# Tuning a minibinder against a fatty acid hydroxylase domain

Target sequence: MHQQIDLPMYMALQILTALGTFLLMEAWAWFMHKYLLHGPLWFLHKTHHRPQKTWWEWNDLVSLLYGVAAALCIMHGIENQAYTLGIGAGIALYGVVYFIFHDIIIHRRIKIRYRFESSYINRLIRAHKMHHKHLGQNPSEAYGFLYATSKYDVKRTGNS

Starting binder: PEELIRRLEELTALYDTTWDEMMDRAENYGPGDPNYVSWDEFDDWQDRANAILDELEAEIAAA

Here is the predicted structure of the unmutated complex.
């Protein structure tokens, strides 16, 4: 009997923990992207910047490891009624949203027809295309995935 | 090797200029406009440019 609070309160705390973890995951992803993947771990990230004609890339290993961590956190949180449920849910949610924006919308690893009229989504697309404009390990820019500053808003050159 | 480095610098400058044009065409034009570039066409062009620059970098490294 590990539960000392009612179930609705426990679940509310896990939702808040998941939202907090999700936000921290963007900050961590920015840090990891800039300092690790464009630094000592470039060998995992290089095939993402200079893609080969395969369905997989070494960068996918990084995503897989986070998925495993999320699953382990969720399992532990369920078994022990712990905050790791919220932590794991936040990591998993970040992974799902990251996959949709980065892999589907931006890199089109799964071909879908889309036209987004959101200025923020178009800012994210432009930011990440600018990131890939820099073909080498360094220098580069726009290391975030779900956040980018207004510097990357679409530039209008006429009536579009 | 010095010639190869100069060629890399020249192609990189061309790449930067062409990239800006392709981005403008992808963002500010739509299907049916002769200036329009789809994201698939943009990515395909960038992959080809990357392959050329990779090959040149490999030649410089081998020199």
């Amino acid at each position: 009997m590990h539960q000392q609070i009612d179930l609705p309160m426990y679940m509310a705390l896990q939702i808040l923990t998941a939202l907090g973890t999700f936000l921290l995951m963007e900050a961590w992803a920015w840090f990891m992207h800039k300092y690790l993947l464009h630094g000592p771990l470039w060998f995992l990230h290089k095939t993402h910047h200079r893609p080969q004609k395969t369905w997989w890339e070494w960068n996918d290993l990084v995503s897989l490891l986070y998925g495993v961590a999320a699953a382990l956190c969720i399992m532990h949180g369920i078994e022990n009624q712990a905050y790791t449920l919220g932590i794991g849910a936040g990591i998993a949610l970040y992974g799902v949203v990251y996959f949709i924006f980065h892999d589907i919308i931006i890199h089109r690893r799964i071909k879908i027809r889309y036209r987004f009229e959101s200025s923020y989504i178009n800012r994210l697309i432009r930011a990440h295309k600018m990131h890939h404009k820099h073909l080498g390990q360094n220098p580069s820019e726009a290391y975030g995935f779900l956040y980018a500053t207004s510097k990357y808003d679409v530039k209008r050159t006429g009536n579009s | 090797p010095e010639e190869l480095i100069r060629r890399l610098e020249e192609l990189t400058a061309l790449y930067d200029t062409t990239w800006d044009e392709m981005m403008d065409r992808a963002e500010n034009y739509g299907p049916g406009d002769p200036n329009y570039v789809s994201w698939d066409e943009f990515d395909d062009w960038q992959d080809r440019a990357n392959a050329i620059l990779d090959e040149l970098e490999a030649e410089i490294a081998a020199a």

The target is a fatty acid hydroxylase domain-containing protein from Bacteroidota, possibly just one domain of it. The site is rich in positive charge. A target helix presents Asn122, Ile125, Arg126, Lys129, Met130, His132 and Lys133, while nearby loops add Arg50, Arg108, Lys111, Leu135 and Val154. Lysine and arginine offer two kinds of contact: a charged tip for salt bridges and a hydrocarbon stem for packing.

The 63-residue binder meets this surface with two helices. Helix 1 brings Tyr15, Trp19, Asp20, Met23 and Glu27, and helix 2 brings Trp39 and a run of polar and acidic residues.

Every structure and outcome here reflects how a prediction model sees the interface; nothing was measured in a lab. Each step mutates the running best and is compared with it.

## 1. What does N50F do on helix 2?

Result: Computed binding goes up.

The binder's Asn50 rested against target Leu135. Phenylalanine keeps that contact and also reaches the target's Arg50 and Pro51, probably because a broad ring covers these nonpolar surfaces better than a small amide. The gain comes even though binder Asp24 and Asn28 lose their hydrogen bonds to the target. N50F is carried forward.

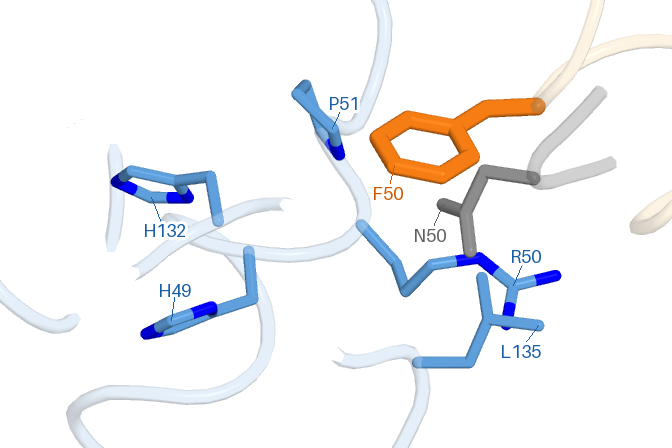
N50F near target Arg50, Pro51 and Leu135, with the old side chain in gray, the new one in orange and target residues in blue. Only one of the repeated predictions is pictured each time, with dashes for its possible hydrogen bonds; the text counts only contacts that most of the models share.

## 2. How does L53N fare, one turn along?

Result: The variant is a poorer predicted binder.

Binder Leu53 only grazed target Arg50 and Leu135, and asparagine retains just the faint touch on Arg50. Losing a little cover over Leu135 may matter, though such light contacts explain little. Leu53 stays.

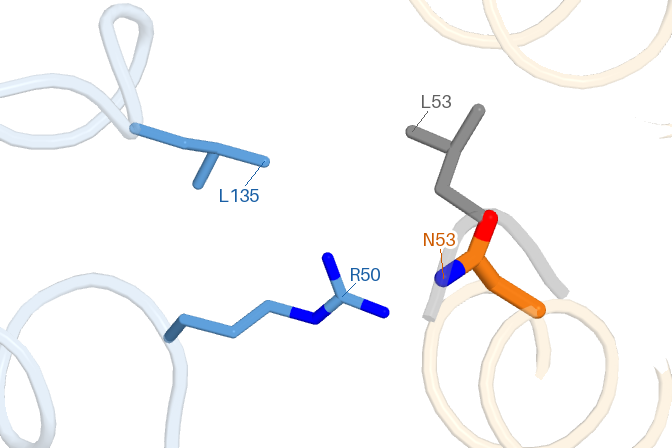
L53N beside target Arg50 and Leu135.

## 3. What happens with D43H?

Result: The modelled interface deteriorates sharply.

Asp43, on binder helix 2, formed a salt bridge with target Lys129. With histidine there, the binder can no longer be placed reliably. Histidine is bulkier and mostly neutral, so the missing charge pair is a likely cause. Asp43 is retained.

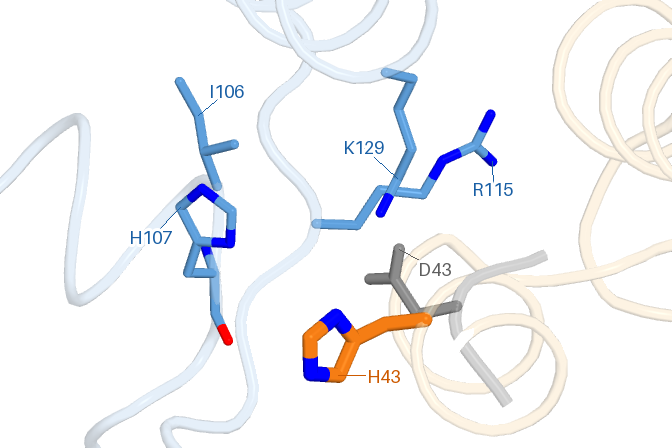
D43H with target Ile106, His107, Arg115 and Lys129.

## 4. What is the effect of E27L on helix 1?

Result: Computed binding is about level with the running best.

Binder Glu27 made a salt bridge with target Arg126 and a backbone hydrogen bond with Arg156. Leucine gives these up and lies against target Asn122, Arg126 and Val154. The binder shifts, gaining contacts with target Lys133, His134 and Arg115 while loosening its hold on Arg50. The gains and losses seem to cancel, and the mutation is not kept.

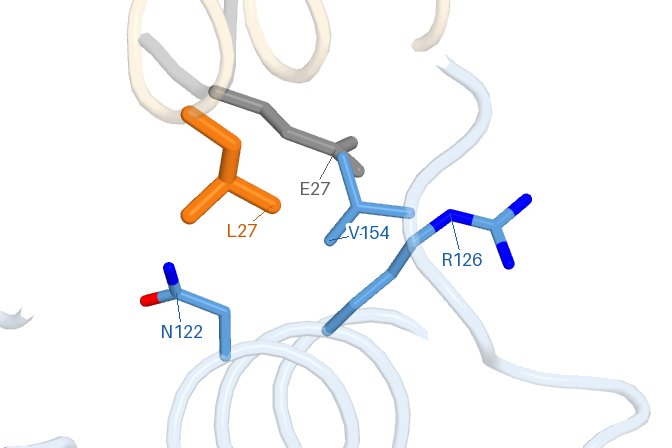
E27L near target Asn122, Arg126 and Val154, with the old binder overlaid on the new pose.

## 5. What do M23F and L53N do together?

Result: The pair scores far below the running best.

Met23, on binder helix 1, lay along target Arg126 and Lys129, while binder Leu53 sat at the fringe of the interface. The variant has no dependable pose. L53N was already unfavorable alone, but the share due to M23F is not isolated. Neither is adopted here.

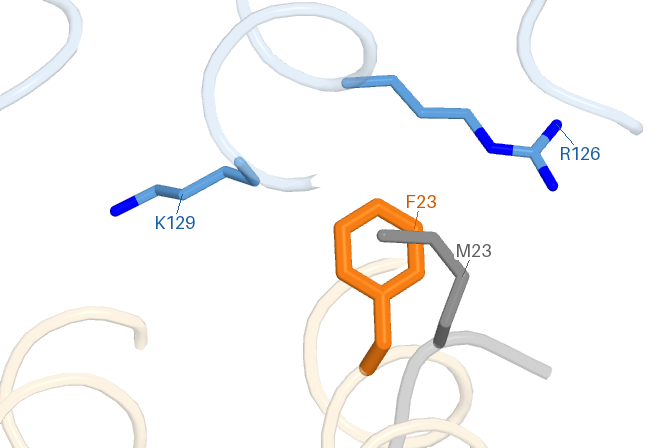
M23F beside target Arg126 and Lys129.

## 6. What comes of M23A, A26M, D33A and D54F?

Result: Computed binding drops steeply.

The binder loses the methionine that lay on target Arg126 and Lys129, and the aspartate that paired with target Arg50. Its Ala26 had a backbone hydrogen bond to target Arg156, whereas its loop residue Asp33 had no consistent partner. Lost packing and charge are plausible causes, but no trustworthy pose emerges to check them against. The set is dropped.

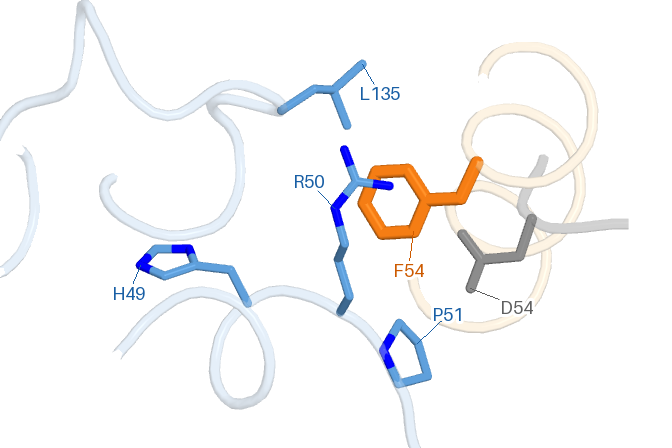
D54F near target His49, Arg50, Pro51 and Leu135.

## 7. How do D16N, M23F, E27M and L53N combine?

Result: This design is a better predicted binder.

The pose shifts. On binder helix 1, Asn16 now touches target Lys133, and Phe23 takes over the packing on target Arg126 and Lys129. Met27 trades glutamate's salt bridge for contact with target Asn122, Ile125 and Val154, a largely nonpolar patch that should suit it. On helix 2, Asn53 meets target Leu135, Trp39 moves from target Ile125 to Arg108, and Glu57 loses its bridge to target Arg50.

M23F and L53N fared badly in step 5, so adding D16N and E27M changes the picture, perhaps through the new pose. No single mutation can take the credit, and all four are carried forward.

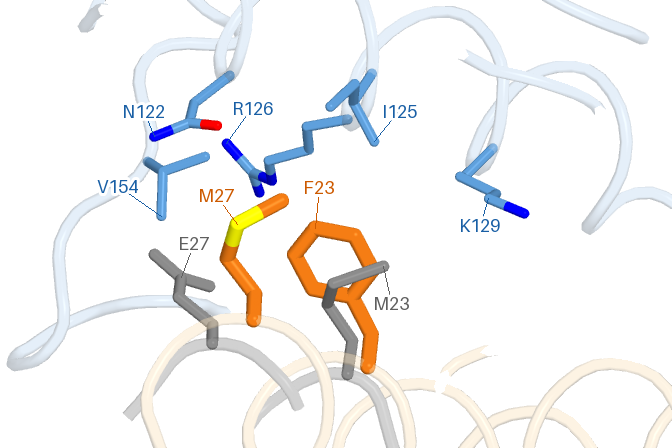
E27M and M23F against target Asn122, Ile125, Arg126, Lys129 and Val154, with the old binder overlaid on the new pose.

## 8. What follows from Q46D and N53L?

Result: The modelled interface gets much worse.

On binder helix 2, Gln46 hydrogen-bonded to the backbone of target His132, and Asn53 touched target Leu135. Aspartate is shorter than glutamine and lacks its hydrogen-bond donor, which could break that link. The variant's placement is uncertain and the two effects cannot be separated. The running best stands.

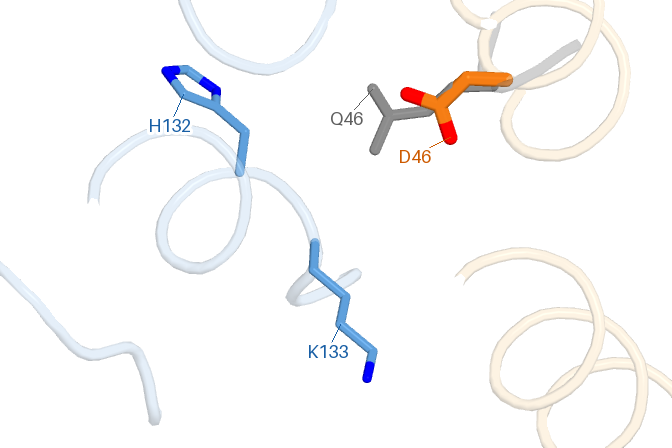
Q46D near target His132 and Lys133, with the variant overlaid on the earlier pose.

## 9. How does the design respond to D43I and F50I?

Result: It becomes a much poorer predicted binder.

Binder Ile43 contacts target His107 and Arg108 but cannot form the salt bridge to Lys129. Binder Ile50 touches target Arg50 and Pro51 but misses Leu135, which the ring covered. The new packing apparently does not repay those losses, in line with steps 1 and 3. Both mutations are discarded.

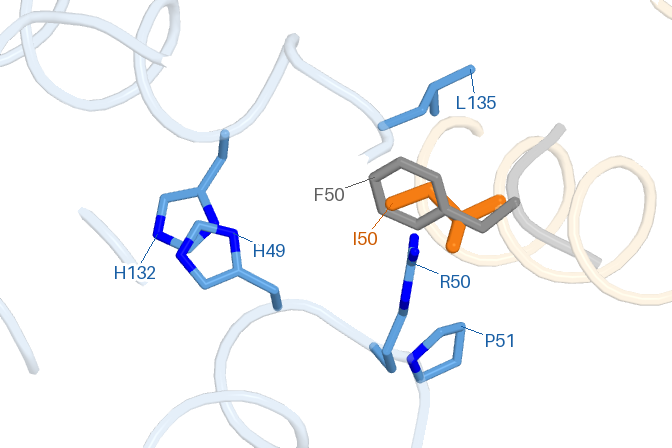
F50I among target Arg50, Pro51, His132 and Leu135.

## 10. What does W19Y do on helix 1?

Result: Computed binding goes down a long way.

Binder Trp19 spanned target Lys129, Met130 and Lys133 in the middle of the site. With tyrosine, the prediction finds no settled arrangement. Being aromatic seems insufficient here: tryptophan's larger double ring may be needed to cover the methionine and the lysine stems. Trp19 stays.

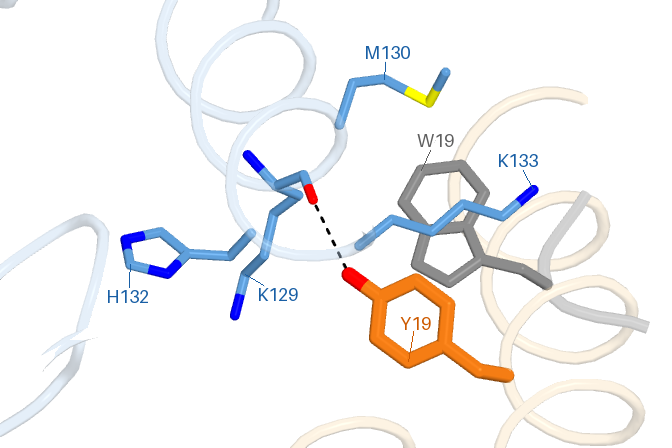
W19Y against target Lys129, Met130, His132 and Lys133.

## 11. Where do F23G and D43L lead?

Result: The variant scores far below the running best.

Glycine removes the binder ring that lay on target Arg126 and Lys129, and it tends to loosen helices. Leucine removes the charge that paired with that same lysine. Taking away partners of both its stem and its tip may explain why no reliable pose remains. Neither mutation is kept.

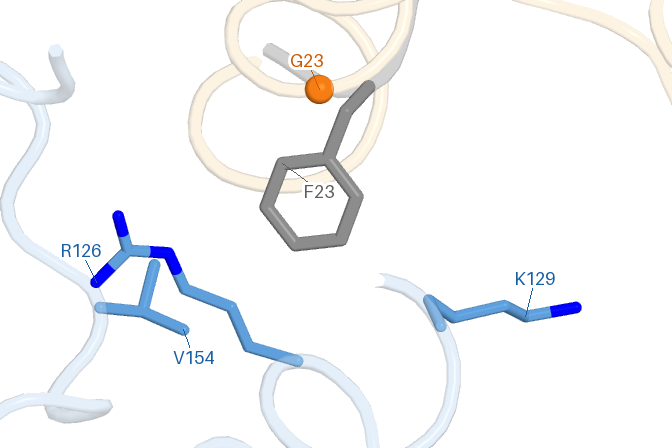
F23G near target Arg126, Lys129 and Val154, with the variant overlaid on the earlier pose.

## 12. What about N53S?

Result: The modelled interface deteriorates.

Binder Asn53 sat against target Leu135, which the shorter serine hardly reaches. Reach may matter in this pose, but it is no general rule: asparagine did worse than the similarly sized leucine in the earlier background of step 2. Asn53 remains.

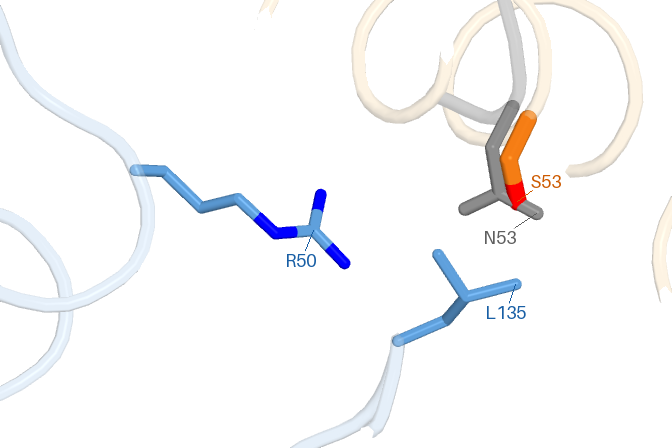
N53S beside target Arg50 and Leu135.

## 13. What do N16D, T17D, F23M and M27P do to helix 1?

Result: Computed binding falls heavily.

In the binder, Asp16 only brushes target Lys133, and position 17 still has no steady partner. Met23 keeps the packing on target Arg126 and Lys129, but Pro27 holds only Val154 of the target patch that methionine covered. Despite some new packing from helix 2, binder Tyr15 loses its hydrogen bond to target Lys133 and its contact with Leu135. Proline may distort the helix, though this step cannot single it out. All four are rejected.

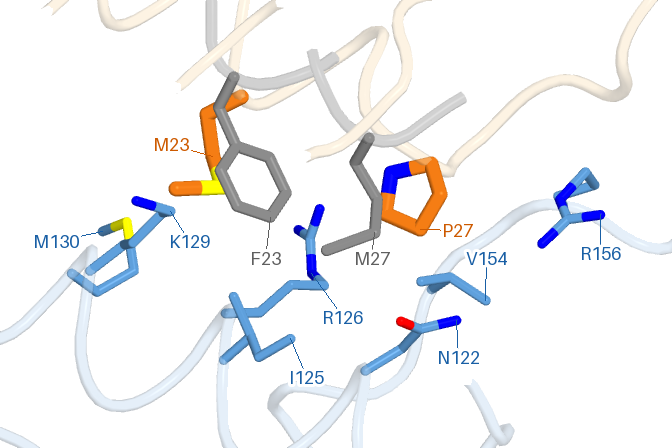
M27P and F23M near target Asn122, Ile125, Arg126, Lys129 and Val154.

## 14. How does M27P fare alone?

Result: It gives a far poorer predicted binder.

Binder Pro27 touches target Asn122 and Val154 but loses Ile125. The pose shifts, adding backbone hydrogen bonds to target Arg126, while binder Tyr15 again lets go of target Lys133 and Leu135. This mutation is therefore enough to disturb contacts three turns away, probably because proline lacks the backbone NH that a regular helix uses. Met27 stays.

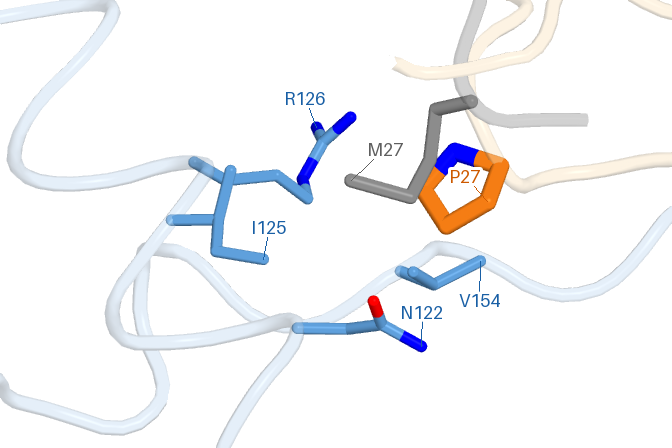
M27P with target Asn122, Ile125, Arg126 and Val154.

## 15. What happens with Y15P, D20E, M27A and D54E?

Result: The modelled interface deteriorates severely.

Proline replaces the binder tyrosine that held target Lys133 and Leu135, and alanine offers little to the patch around target Ile125. The glutamates keep their charge but lengthen the side chains that paired with target Lys133 and Arg50. The binder cannot be positioned with confidence, so proline is only a suspect. Nothing is carried forward.

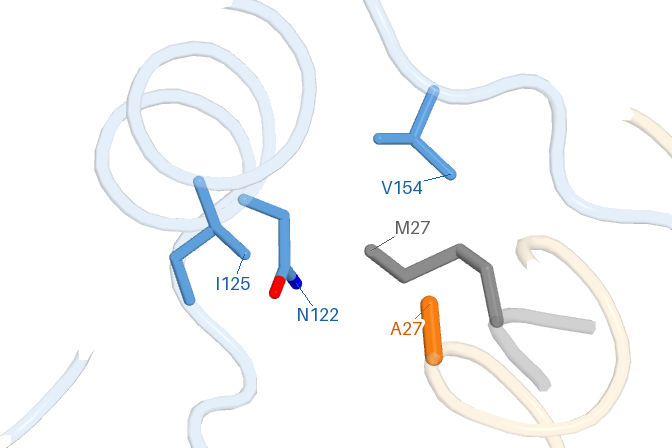
M27A near target Asn122, Ile125 and Val154.

## 16. How do T18I, N35D, F50N and N53L play out?

Result: Together they score far below the running best.

Binder Thr18, in helix 1, and Asn35, in the loop, had no regular target contact. The other mutations restore the starting residues where binder Phe50 and Asn53 covered target Leu135. Undoing that cover is a reasonable explanation, though there is no reliable pose to confirm it. The set is dropped.

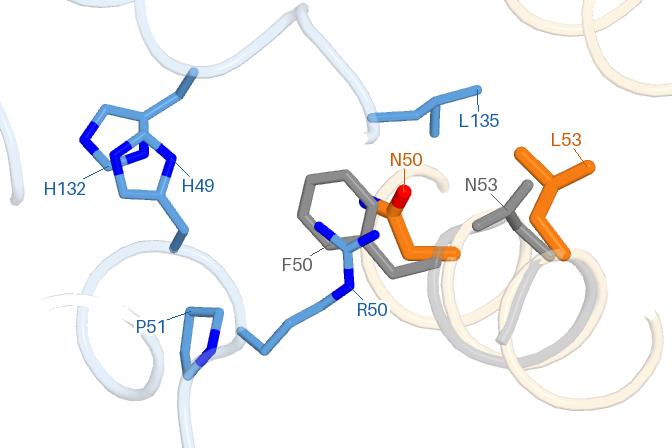
F50N and N53L near target Arg50, Pro51 and Leu135, with the variant overlaid on the earlier pose.

## 17. What comes of Y29F and D47I?

Result: The modelled interface improves.

In the binder's loop, Tyr29 had no stable partner, whereas Phe29 makes a backbone hydrogen bond to target Arg115. Since the ring does not make that bond, it may act by changing how the loop sits. On helix 2, Ile47 merely skims target Pro51, as aspartate did. The contacts explain the gain only partly, and both mutations join the running best.

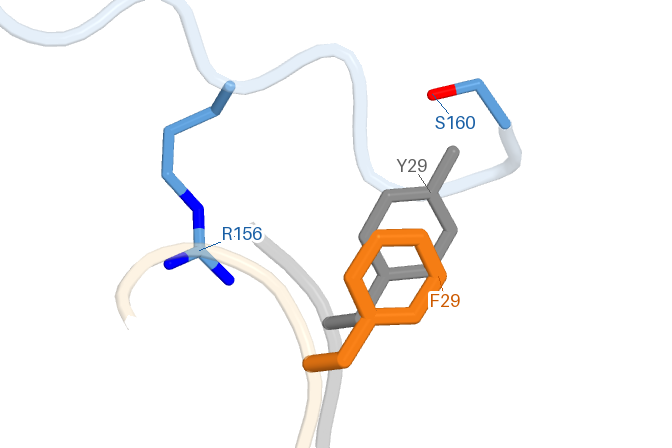
Y29F near target Arg156 and Ser160.

## 18. What is the effect of F29W, I47Y, F50Y and D54F?

Result: Computed binding goes down sharply.

Binder Trp29 keeps the backbone bond and adds contact with target Gly158, while binder Tyr47 reaches target Pro51 and Lys53. However, target Arg50 loses both its packing against the binder's ring at position 50 and its salt bridge to position 54. That loss plausibly outweighs the added aromatic contacts. None of these mutations is kept.

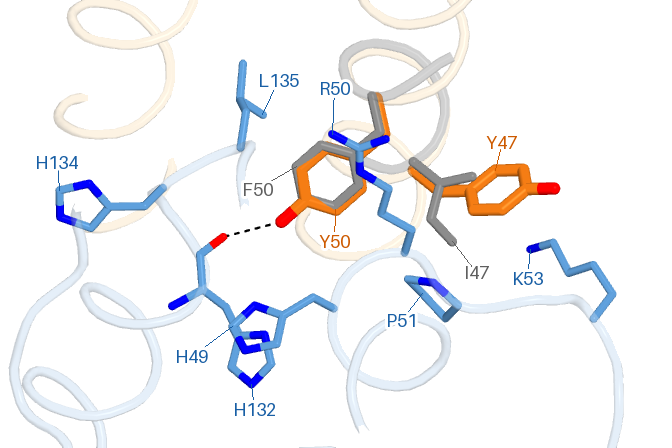
F50Y and I47Y among target Arg50, Pro51, Lys53 and Leu135.

## The overall best

The design from step 17 carries D16N, M23F, E27M, Y29F, D47I, N50F and L53N. It is a far better predicted binder than the start, and its interface is modelled with confidence.

Final binder: PEELIRRLEELTALYNTTWDEMFDRAMNFGPGDPNYVSWDEFDDWQIRAFAINDELEAEIAAA

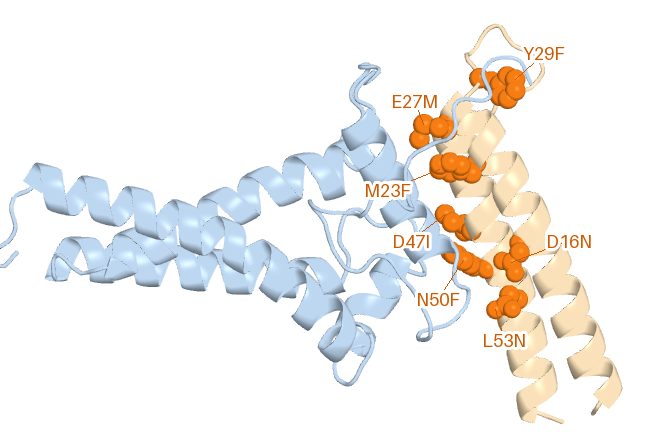
The final complex, with the target in pale blue, the binder in pale orange and side chains that differ from the start as orange spheres.

## What this target wants from a binder

The predictions favor large side chains lying across the target's lysine and arginine stems, with acids meeting the charged tips.

On binder helix 1, that means tryptophan at 19 over target Lys129, Met130 and Lys133, flanked by Tyr15 and Asp20. Asn16, Phe23 and a flexible, nonpolar Met27 are favored as a group with Asn53. On helix 2, the clearest preferences are aspartate at 43 for target Lys129 and phenylalanine at 50 for target Arg50 and Leu135. The binder's Gln46, which bonds to the target backbone, and Asp54, which pairs with target Arg50, look worth keeping, as do its Phe29 and Ile47, though each was changed only alongside others. Binder Trp39 and Asp40 engage target Arg108 but were never varied.

The predictions argue against proline in helix 1, a smaller ring at 19, and trading salt-bridging aspartates for hydrophobic bulk. They also favor judging mutations in context, since a pair that lowers computed binding in one background can belong to an improvement in another.